# Reading side-chain changes in a nanobody against a YCII-related protein

The target is a YCII-related domain-containing protein from Pseudomonadota, possibly a single domain of it.

Target sequence: MRRTADMGLYLVRMDHPHGEGWAQFVVEHVQYLKTLIDQGTLLASGPLQGTPLRAGFLIIMADSQQQVEALVAADPFSREGLICQLRIEQWDPLFGEWANRSSQTLPPALASLLD

The binder is a nanobody, with three variable loops (CDR1 to CDR3) on a framework.

Starting sequence: QVQLQESGGGLVQAGGSLRLSCAASGNTFSIRVMGWYRQAPGKERELVASIIPDGLTLYADSVKGRFTISRDNAKNTVYLQMNSLKPEDTAVYYCAAWGYERVNPRTGTYRNKKYWGQGTQVTVSS

In silico complex, binder last:
Amino acid sequence: MRRTADMGLYLVRMDHPHGEGWAQFVVEHVQYLKTLIDQGTLLASGPLQGTPLRAGFLIIMADSQQQVEALVAADPFSREGLICQLRIEQWDPLFGEWANRSSQTLPPALASLLD
Amino acid sequence: QVQLQESGGGLVQAGGSLRLSCAASGNTFSIRVMGWYRQAPGKERELVASIIPDGLTLYADSVKGRFTISRDNAKNTVYLQMNSLKPEDTAVYYCAAWGYERVNPRTGTYRNKKYWGQGTQVTVSS
Repeated sequence: MRRTADMGLYLVRMDHPHGEGWAQFVVEHVQYLKTLIDQGTLLASGPLQGTPLRAGFLIIMADSQQQVEALVAADPFSREGLICQLRIEQWDPLFGEWANRSSQTLPPALASLLD
Repeated sequence: QVQLQESGGGLVQAGGSLRLSCAASGNTFSIRVMGWYRQAPGKERELVASIIPDGLTLYADSVKGRFTISRDNAKNTVYLQMNSLKPEDTAVYYCAAWGYERVNPRTGTYRNKKYWGQGTQVTVSS
């Protein structure tokens, strides 16, 4: 059983090259994402708007950076060479609608805001 | 550089079984996915199965329930157990391994790396 307290949140941005490849594999990509949603691993996914290349943005809950790398690598888009730029960043949503998923570990300068 | 060495192909009667193995060697630290593709005469190469270190698997619809992929992470080896083989499974089977290597530790940007084996023939007689 996976516990949210033992996991981190990761922001993933994937850019897709121009051409026919995105359309050819997007259905299989979405089917893969749905399996991750069913497992509780993928918390949010959607297209970025107004970017120079078509791009997707994902919020993934995982045990490690390496697990996120493996999940992205297993994506049909990765399999087919359709992710030409990839960024993965760990994220701690200290404030806002997602704060219930935060570690609540504040930088010392901000520690008084919780008192 | 990563080298992939396949074994286990051959001739088998319909309904029979084969087990393919693929060992990865060399600089394997960025490898995240291992899997099998196949290419039948006159057809495009297609994914058969893939697996990540944590055990998440993907299968082509045509092999679900008959083929099982597994992985020994300590040996960087992937296996494909092929049961209930059909003449339609006749193909050259290729091991593949891929992942993302972080290009800049400060920015979180990555580069894709993918490697292929030389292939092993599987022939299923009717």

Numbering is sequential along each chain, not an antibody scheme. The site on the target includes a helical face carrying Glu69, Ala70, Ala73 and Ala74, a nearby turn of helix with Ser78 and Arg79, and a strand containing Leu86 and Ile88. All structures and outcomes here are model predictions, not experimental results. Each trial alters the current lead, meaning the best design so far, and is compared with it.

## Trial 1: Asp54Thr, Arg102Asn and Lys114Glu

Next to the starting design, the variant with Asp54Thr, Arg102Asn and Lys114Glu is predicted to bind worse. In the original, CDR2's Asp54 hydrogen-bonds to the target's Gln67, CDR3's Lys114 bonds to the backbone of target Arg79, and Arg102 only grazes the surface. Glutamate cannot donate a hydrogen bond as lysine does, but the variant cannot be placed reliably and no single change can be blamed. All three are dropped.

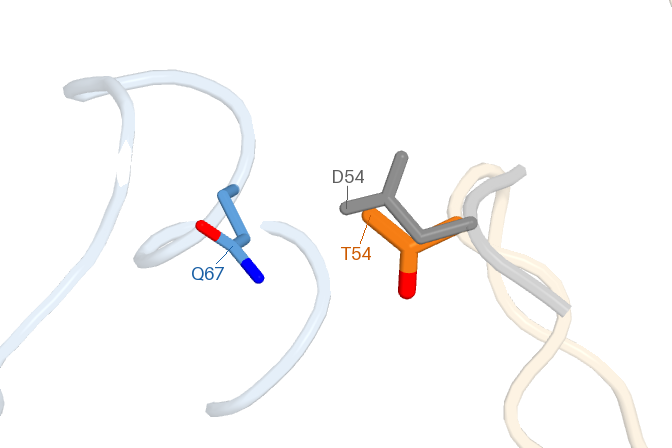
Asp54Thr near target Gln67, with the variant laid onto the earlier pose; the old side chain is gray, the new one orange and target residues blue. Throughout, dashed lines are the polar contacts of just the one model drawn; only those that persist from model to model count as bonds in the text.

## Trial 2: Arg32Asp, Tyr100Val and Asn112Ile

With Arg32Asp, Tyr100Val and Asn112Ile, the modelled interaction benefits greatly, and this becomes the current lead. In CDR3, Val100 gives up tyrosine's hydrogen bond to target Ser78 and sits against Glu69, Val72 and Leu86, while Ile112 rests on Ser78, which asparagine hardly reached. In CDR1, Asp32 trades a salt bridge with target Glu69 for a like-charge approach, and several CDR2 contacts disappear. Better nonpolar packing by CDR3 may outweigh these costs, though the changes are not tested separately.

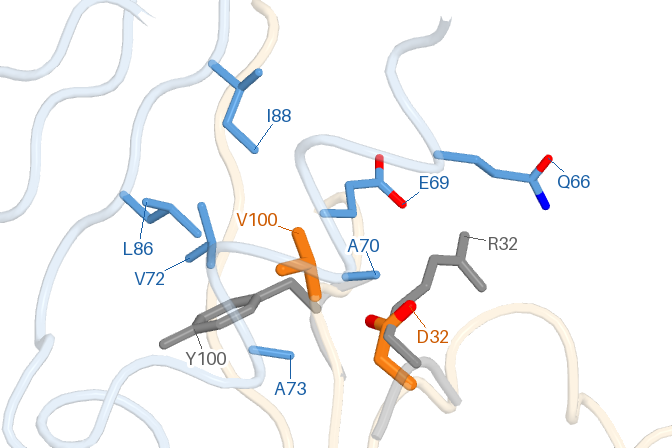
Tyr100Val and Arg32Asp with target residues including Glu69, Val72, Ala73 and Leu86.

## Trial 3: Val33Arg

Per the model, Val33Arg probably lowers affinity sharply. CDR1's Val33 lies against the target's Ala73, and with arginine no dependable binding arrangement emerges. A long, charged side chain plausibly fits poorly against this small nonpolar surface. Valine stays.

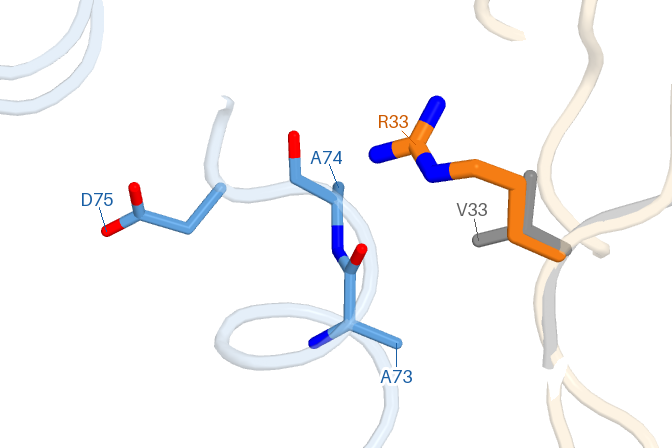
Val33Arg, laid onto the earlier pose, near target Ala73, Ala74 and Asp75.

## Trial 4: Arg111Phe

Here Arg111Phe is examined, and predicted binding is greatly diminished. CDR3's Arg111 only brushes the target's Leu86, yet the phenylalanine variant cannot be positioned with confidence. So slight a contact does not explain the loss. Arginine stays.

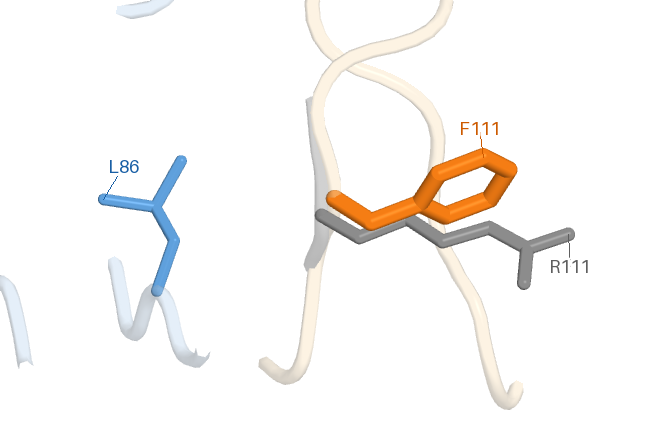
Arg111Phe near target Leu86.

## Trial 5: Leu58Arg

Where Leu58Arg is made, computed affinity is roughly preserved. CDR2's Leu58 leans on the target's Arg79. Arginine instead forms a salt bridge with target Glu28, but also brings its positive charge near Arg79, so attraction and repulsion may cancel. The lead keeps leucine.

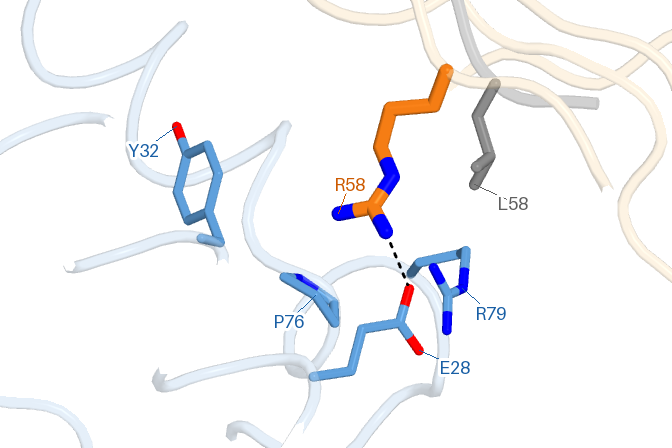
Leu58Arg with target Glu28, Tyr32, Pro76 and Arg79.

## Trial 6: Arg102Pro

Compared with the current lead, the Arg102Pro variant is predicted to bind better, and it takes over. Neither residue at this CDR3 position touches the target consistently, so contacts offer no explanation. Proline restricts backbone rotation and may steady the loop.

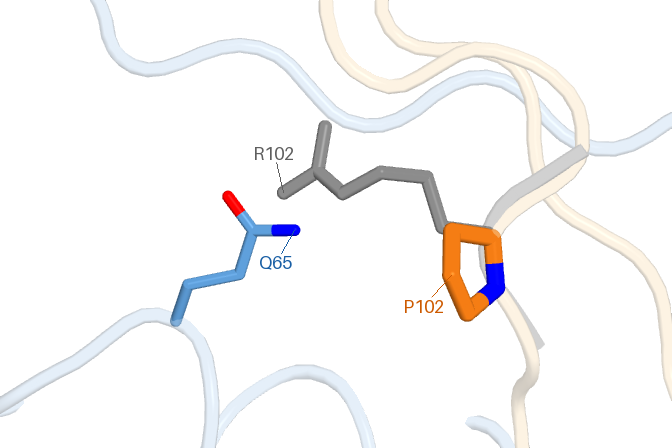
Arg102Pro near target Gln65.

## Trial 7: Asp32Pro

With Asp32Pro, the predicted interaction is essentially unaffected. Proline keeps the contacts with target Ala70 and Ala73 and removes the negative charge beside Glu69. Either that repulsion costs little or proline brings an offsetting cost. The change is not kept.

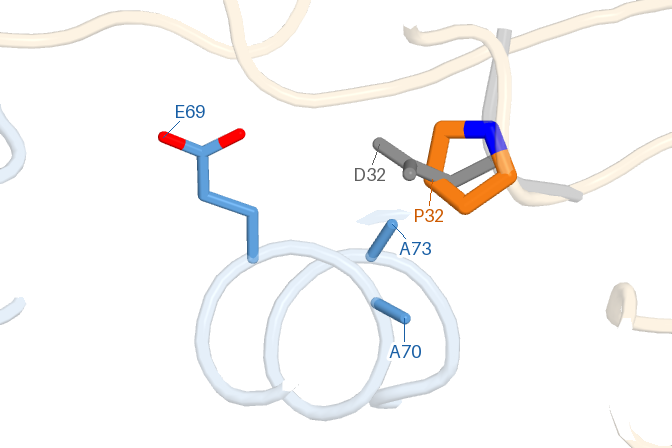
Asp32Pro with target Glu69, Ala70 and Ala73.

## Trial 8: Asp32Met and Val33Ile

Per the model, Asp32Met with Val33Ile probably boosts affinity, and both are carried forward. Met32 removes the charge near target Glu69 but makes no lasting contact, while Ile33 covers Ala74 as well as Ala73. Elsewhere, the binder's Tyr37 gains a hydrogen bond to the backbone of target Arg79, and Ile112 reaches target Ile83. This trial alone cannot divide the credit.

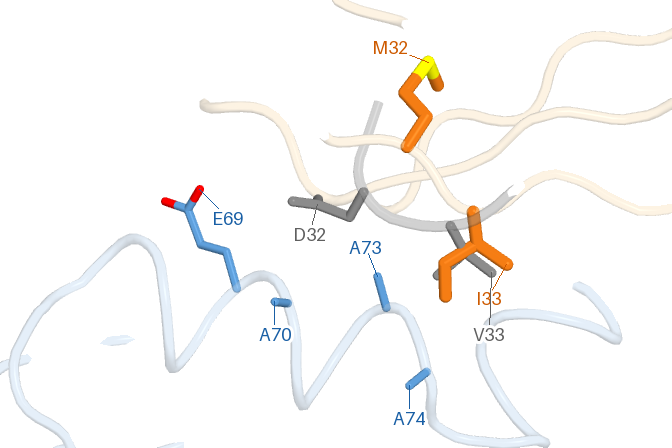
Val33Ile and Asp32Met with target Glu69, Ala70, Ala73 and Ala74.

## Trial 9: Trp98Ser

Trp98Ser comes next, and it severely diminishes modelled binding. CDR3's Trp98 hydrogen-bonds to the backbone of target Ala73 and spreads its rings over Ser78 and Arg79. Serine is probably too short for either job, and its placement on the target is uncertain. Tryptophan stays.

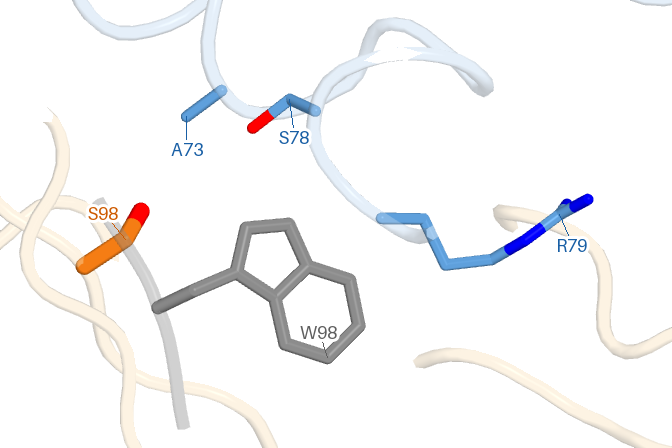
Trp98Ser with target Ala73, Ser78 and Arg79.

## Trial 10: Ile33Leu

Where Ile33Leu is made, predicted affinity falls steeply. Leucine still meets target Ala73 and Ala74, and the binder's Met32 even gains contact with Glu69 and Ala70, so lost contacts are not the explanation. Shape may be, since leucine branches one carbon farther from the backbone than isoleucine or valine. The change is discarded.

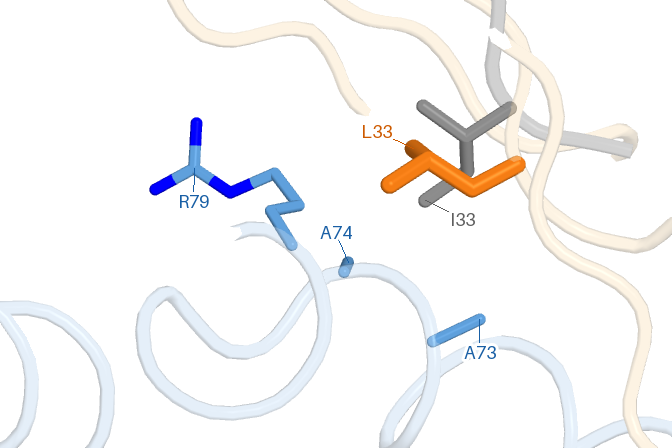
Ile33Leu with target Ala73, Ala74 and Arg79.

## Trial 11: Ile31Val and Tyr110Trp

Beside the current lead, the variant with Ile31Val and Tyr110Trp is expected to bind far worse. CDR3's Trp110 keeps the backbone bond to target Leu86 and touches more residues, but loses tyrosine's hydrogen bond to Gln65. In CDR1, position 31 shifts from grazing target Gln66 to resting on Ala70, and Ile33 loses Ala74. The missing hydroxyl is a plausible cause, though neither change is isolated. Both are dropped.

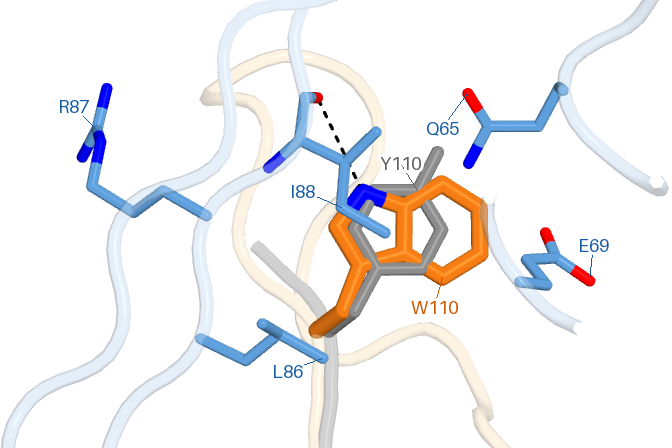
Tyr110Trp with target Gln65, Glu69, Leu86, Arg87 and Ile88.

## Trial 12: Gly108Ala

Under Gly108Ala, the computed interaction is about unchanged. This CDR3 position binds the target's Ile88 backbone to backbone, which needs no side chain. Alanine preserves that bond and adds a contact with target Glu89, to no clear benefit. Glycine remains.

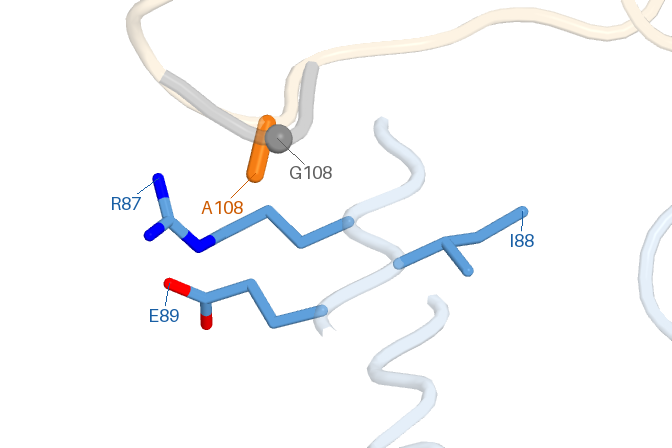
Gly108Ala with target Arg87, Ile88 and Glu89.

## Trial 13: Arg111Leu

According to the model, Arg111Leu probably lowers affinity a great deal. As with phenylalanine, replacing a residue that scarcely reaches target Leu86 leaves no trustworthy complex. Arginine may support the loop's shape or keep an exposed position polar, though the contacts cannot show this. It is retained.

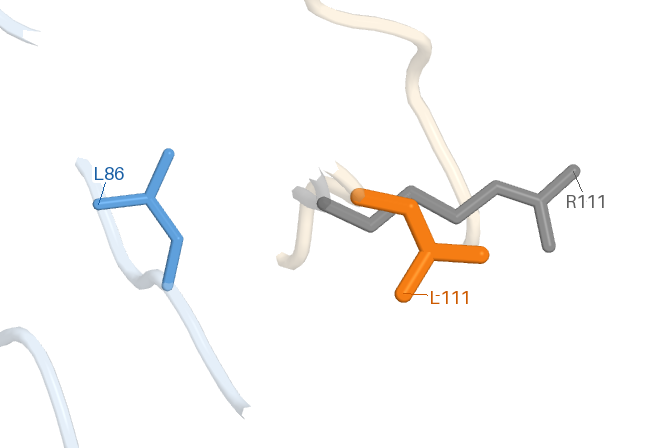
Arg111Leu near target Leu86.

## Trial 14: Ile33Val

Here Ile33Val is examined; predicted binding is enhanced, and it joins the lead. Valine still covers target Ala73 and Ala74. The binder's Ile52 now reaches Ala74, while its framework residues Tyr37 and Leu47 release Arg79. The smaller side chain may let the surfaces settle together better. Since this reverses half of trial 8, that earlier gain appears to belong to Met32.

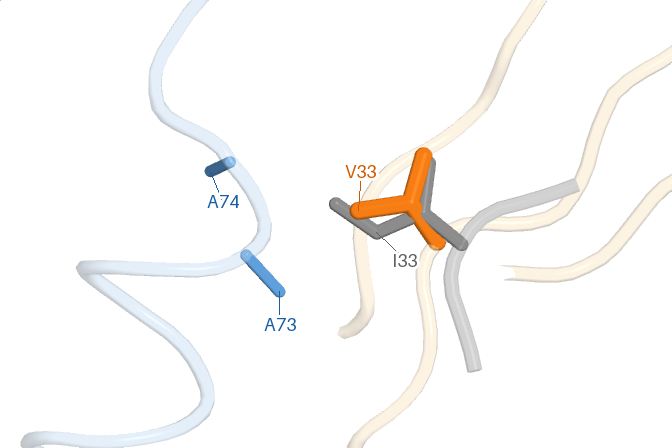
Ile33Val with target Ala73 and Ala74.

## Trial 15: Gly108Glu

With Gly108Glu, the binder's modelled affinity slips. The backbone bond to target Ile88 survives, but the new side chain lies against Glu89. Because alanine touches the same residue harmlessly, repulsion between the two acids is a reasonable inference. Glycine stays.

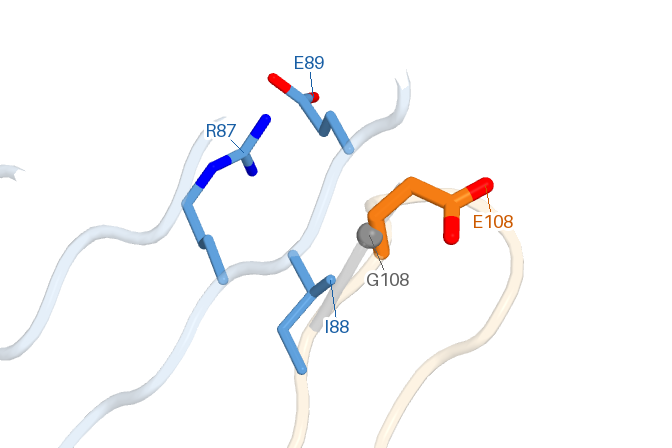
Gly108Glu with target Arg87, Ile88 and Glu89.

## Trial 16: Ile31Leu and Gly108Trp

Next to the current lead, the variant with Ile31Leu and Gly108Trp is predicted to bind about equally well. Leu31 touches target Gln66 as isoleucine does. Trp108 keeps the backbone bond and lies over target Ile88 and Glu89. Unless the two changes offset each other, position 108 tolerates bulk, which again points to charge as glutamate's problem. Neither is adopted.

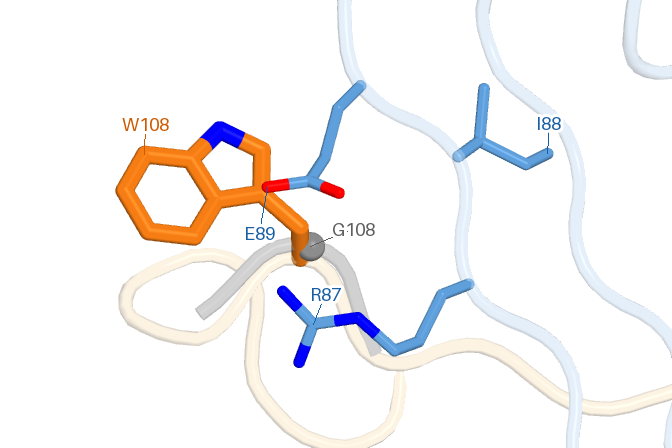
Gly108Trp with target Arg87, Ile88 and Glu89.

## Trial 17: Val33Thr

With Val33Thr, the predicted interaction benefits, giving a new lead. Threonine has nearly valine's shape, with a hydroxyl in place of one methyl group. It exchanges nonpolar contact with target Ala73 and Ala74 for a hydrogen bond to the Ala73 backbone, while the binder's Ile31 and Pro53 settle onto Ala70. Adding a polar bond without adding bulk likely explains the gain.

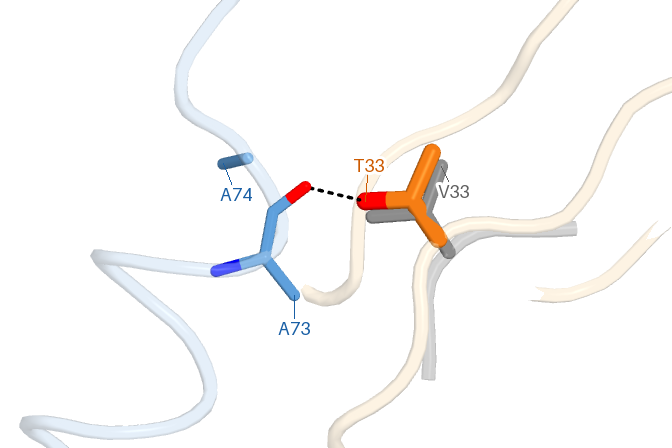
Val33Thr with target Ala73 and Ala74.

## Trial 18: Pro53Val, Gly99Val and Ile112Leu

Per the model, combining Pro53Val, Gly99Val and Ile112Leu probably lowers affinity drastically. In the lead, CDR2's Pro53 rests on target Ala70, CDR3's Gly99 skims Ala73, and Ile112 covers Ser78 and Ile83. The variant has no reliable placement. Crowding at position 99, altered loop shape or poorer packing could each contribute, and all three changes are dropped.

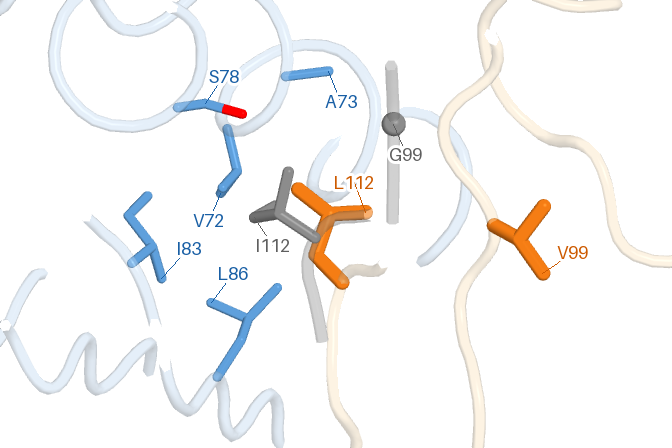
Ile112Leu and Gly99Val with target Val72, Ala73, Ser78, Ile83 and Leu86.

## What this target wants from a binder

The best design overall comes from trial 17 and carries Arg32Met, Val33Thr, Tyr100Val, Arg102Pro and Asn112Ile. It is predicted to bind far better than the start, with a confidently modelled interface.

Final sequence: QVQLQESGGGLVQAGGSLRLSCAASGNTFSIMTMGWYRQAPGKERELVASIIPDGLTLYADSVKGRFTISRDNAKNTVYLQMNSLKPEDTAVYYCAAWGVEPVNPRTGTYRIKKYWGQGTQVTVSS

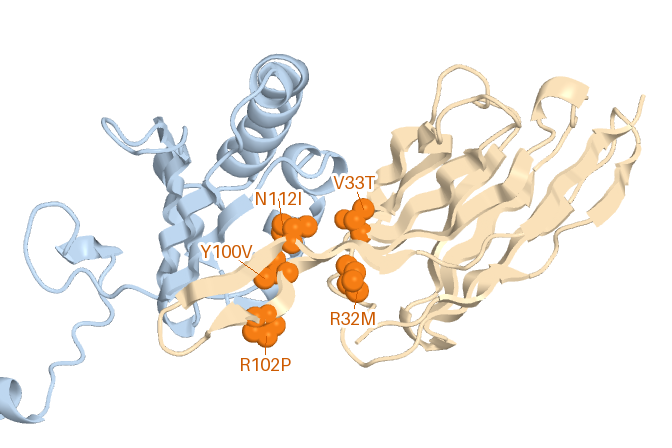
The final complex, with the target pale blue, the binder pale orange and side chains that differ from the start as orange spheres.

At the target's helical face, the predictions favor a small residue branched next to the backbone at binder position 33, ideally threonine, and the large Trp98. Both hydrogen-bond to the backbone of target Ala73. The binder's Val100 and Ile112, introduced together, supply nonpolar contact around target Val72, Leu86 and Ile83.

Along the target's strand, binder positions 107, 108 and 110 make backbone hydrogen bonds, and Tyr110 also bonds to target Gln65. The predictions further favor Met32, Pro102 and Arg111, although these make little or no direct contact.

The models argue against arginine or leucine at binder position 33, shrinking Trp98 to serine, hydrophobic replacements for Arg111, and a negative charge at position 108 beside target Glu89.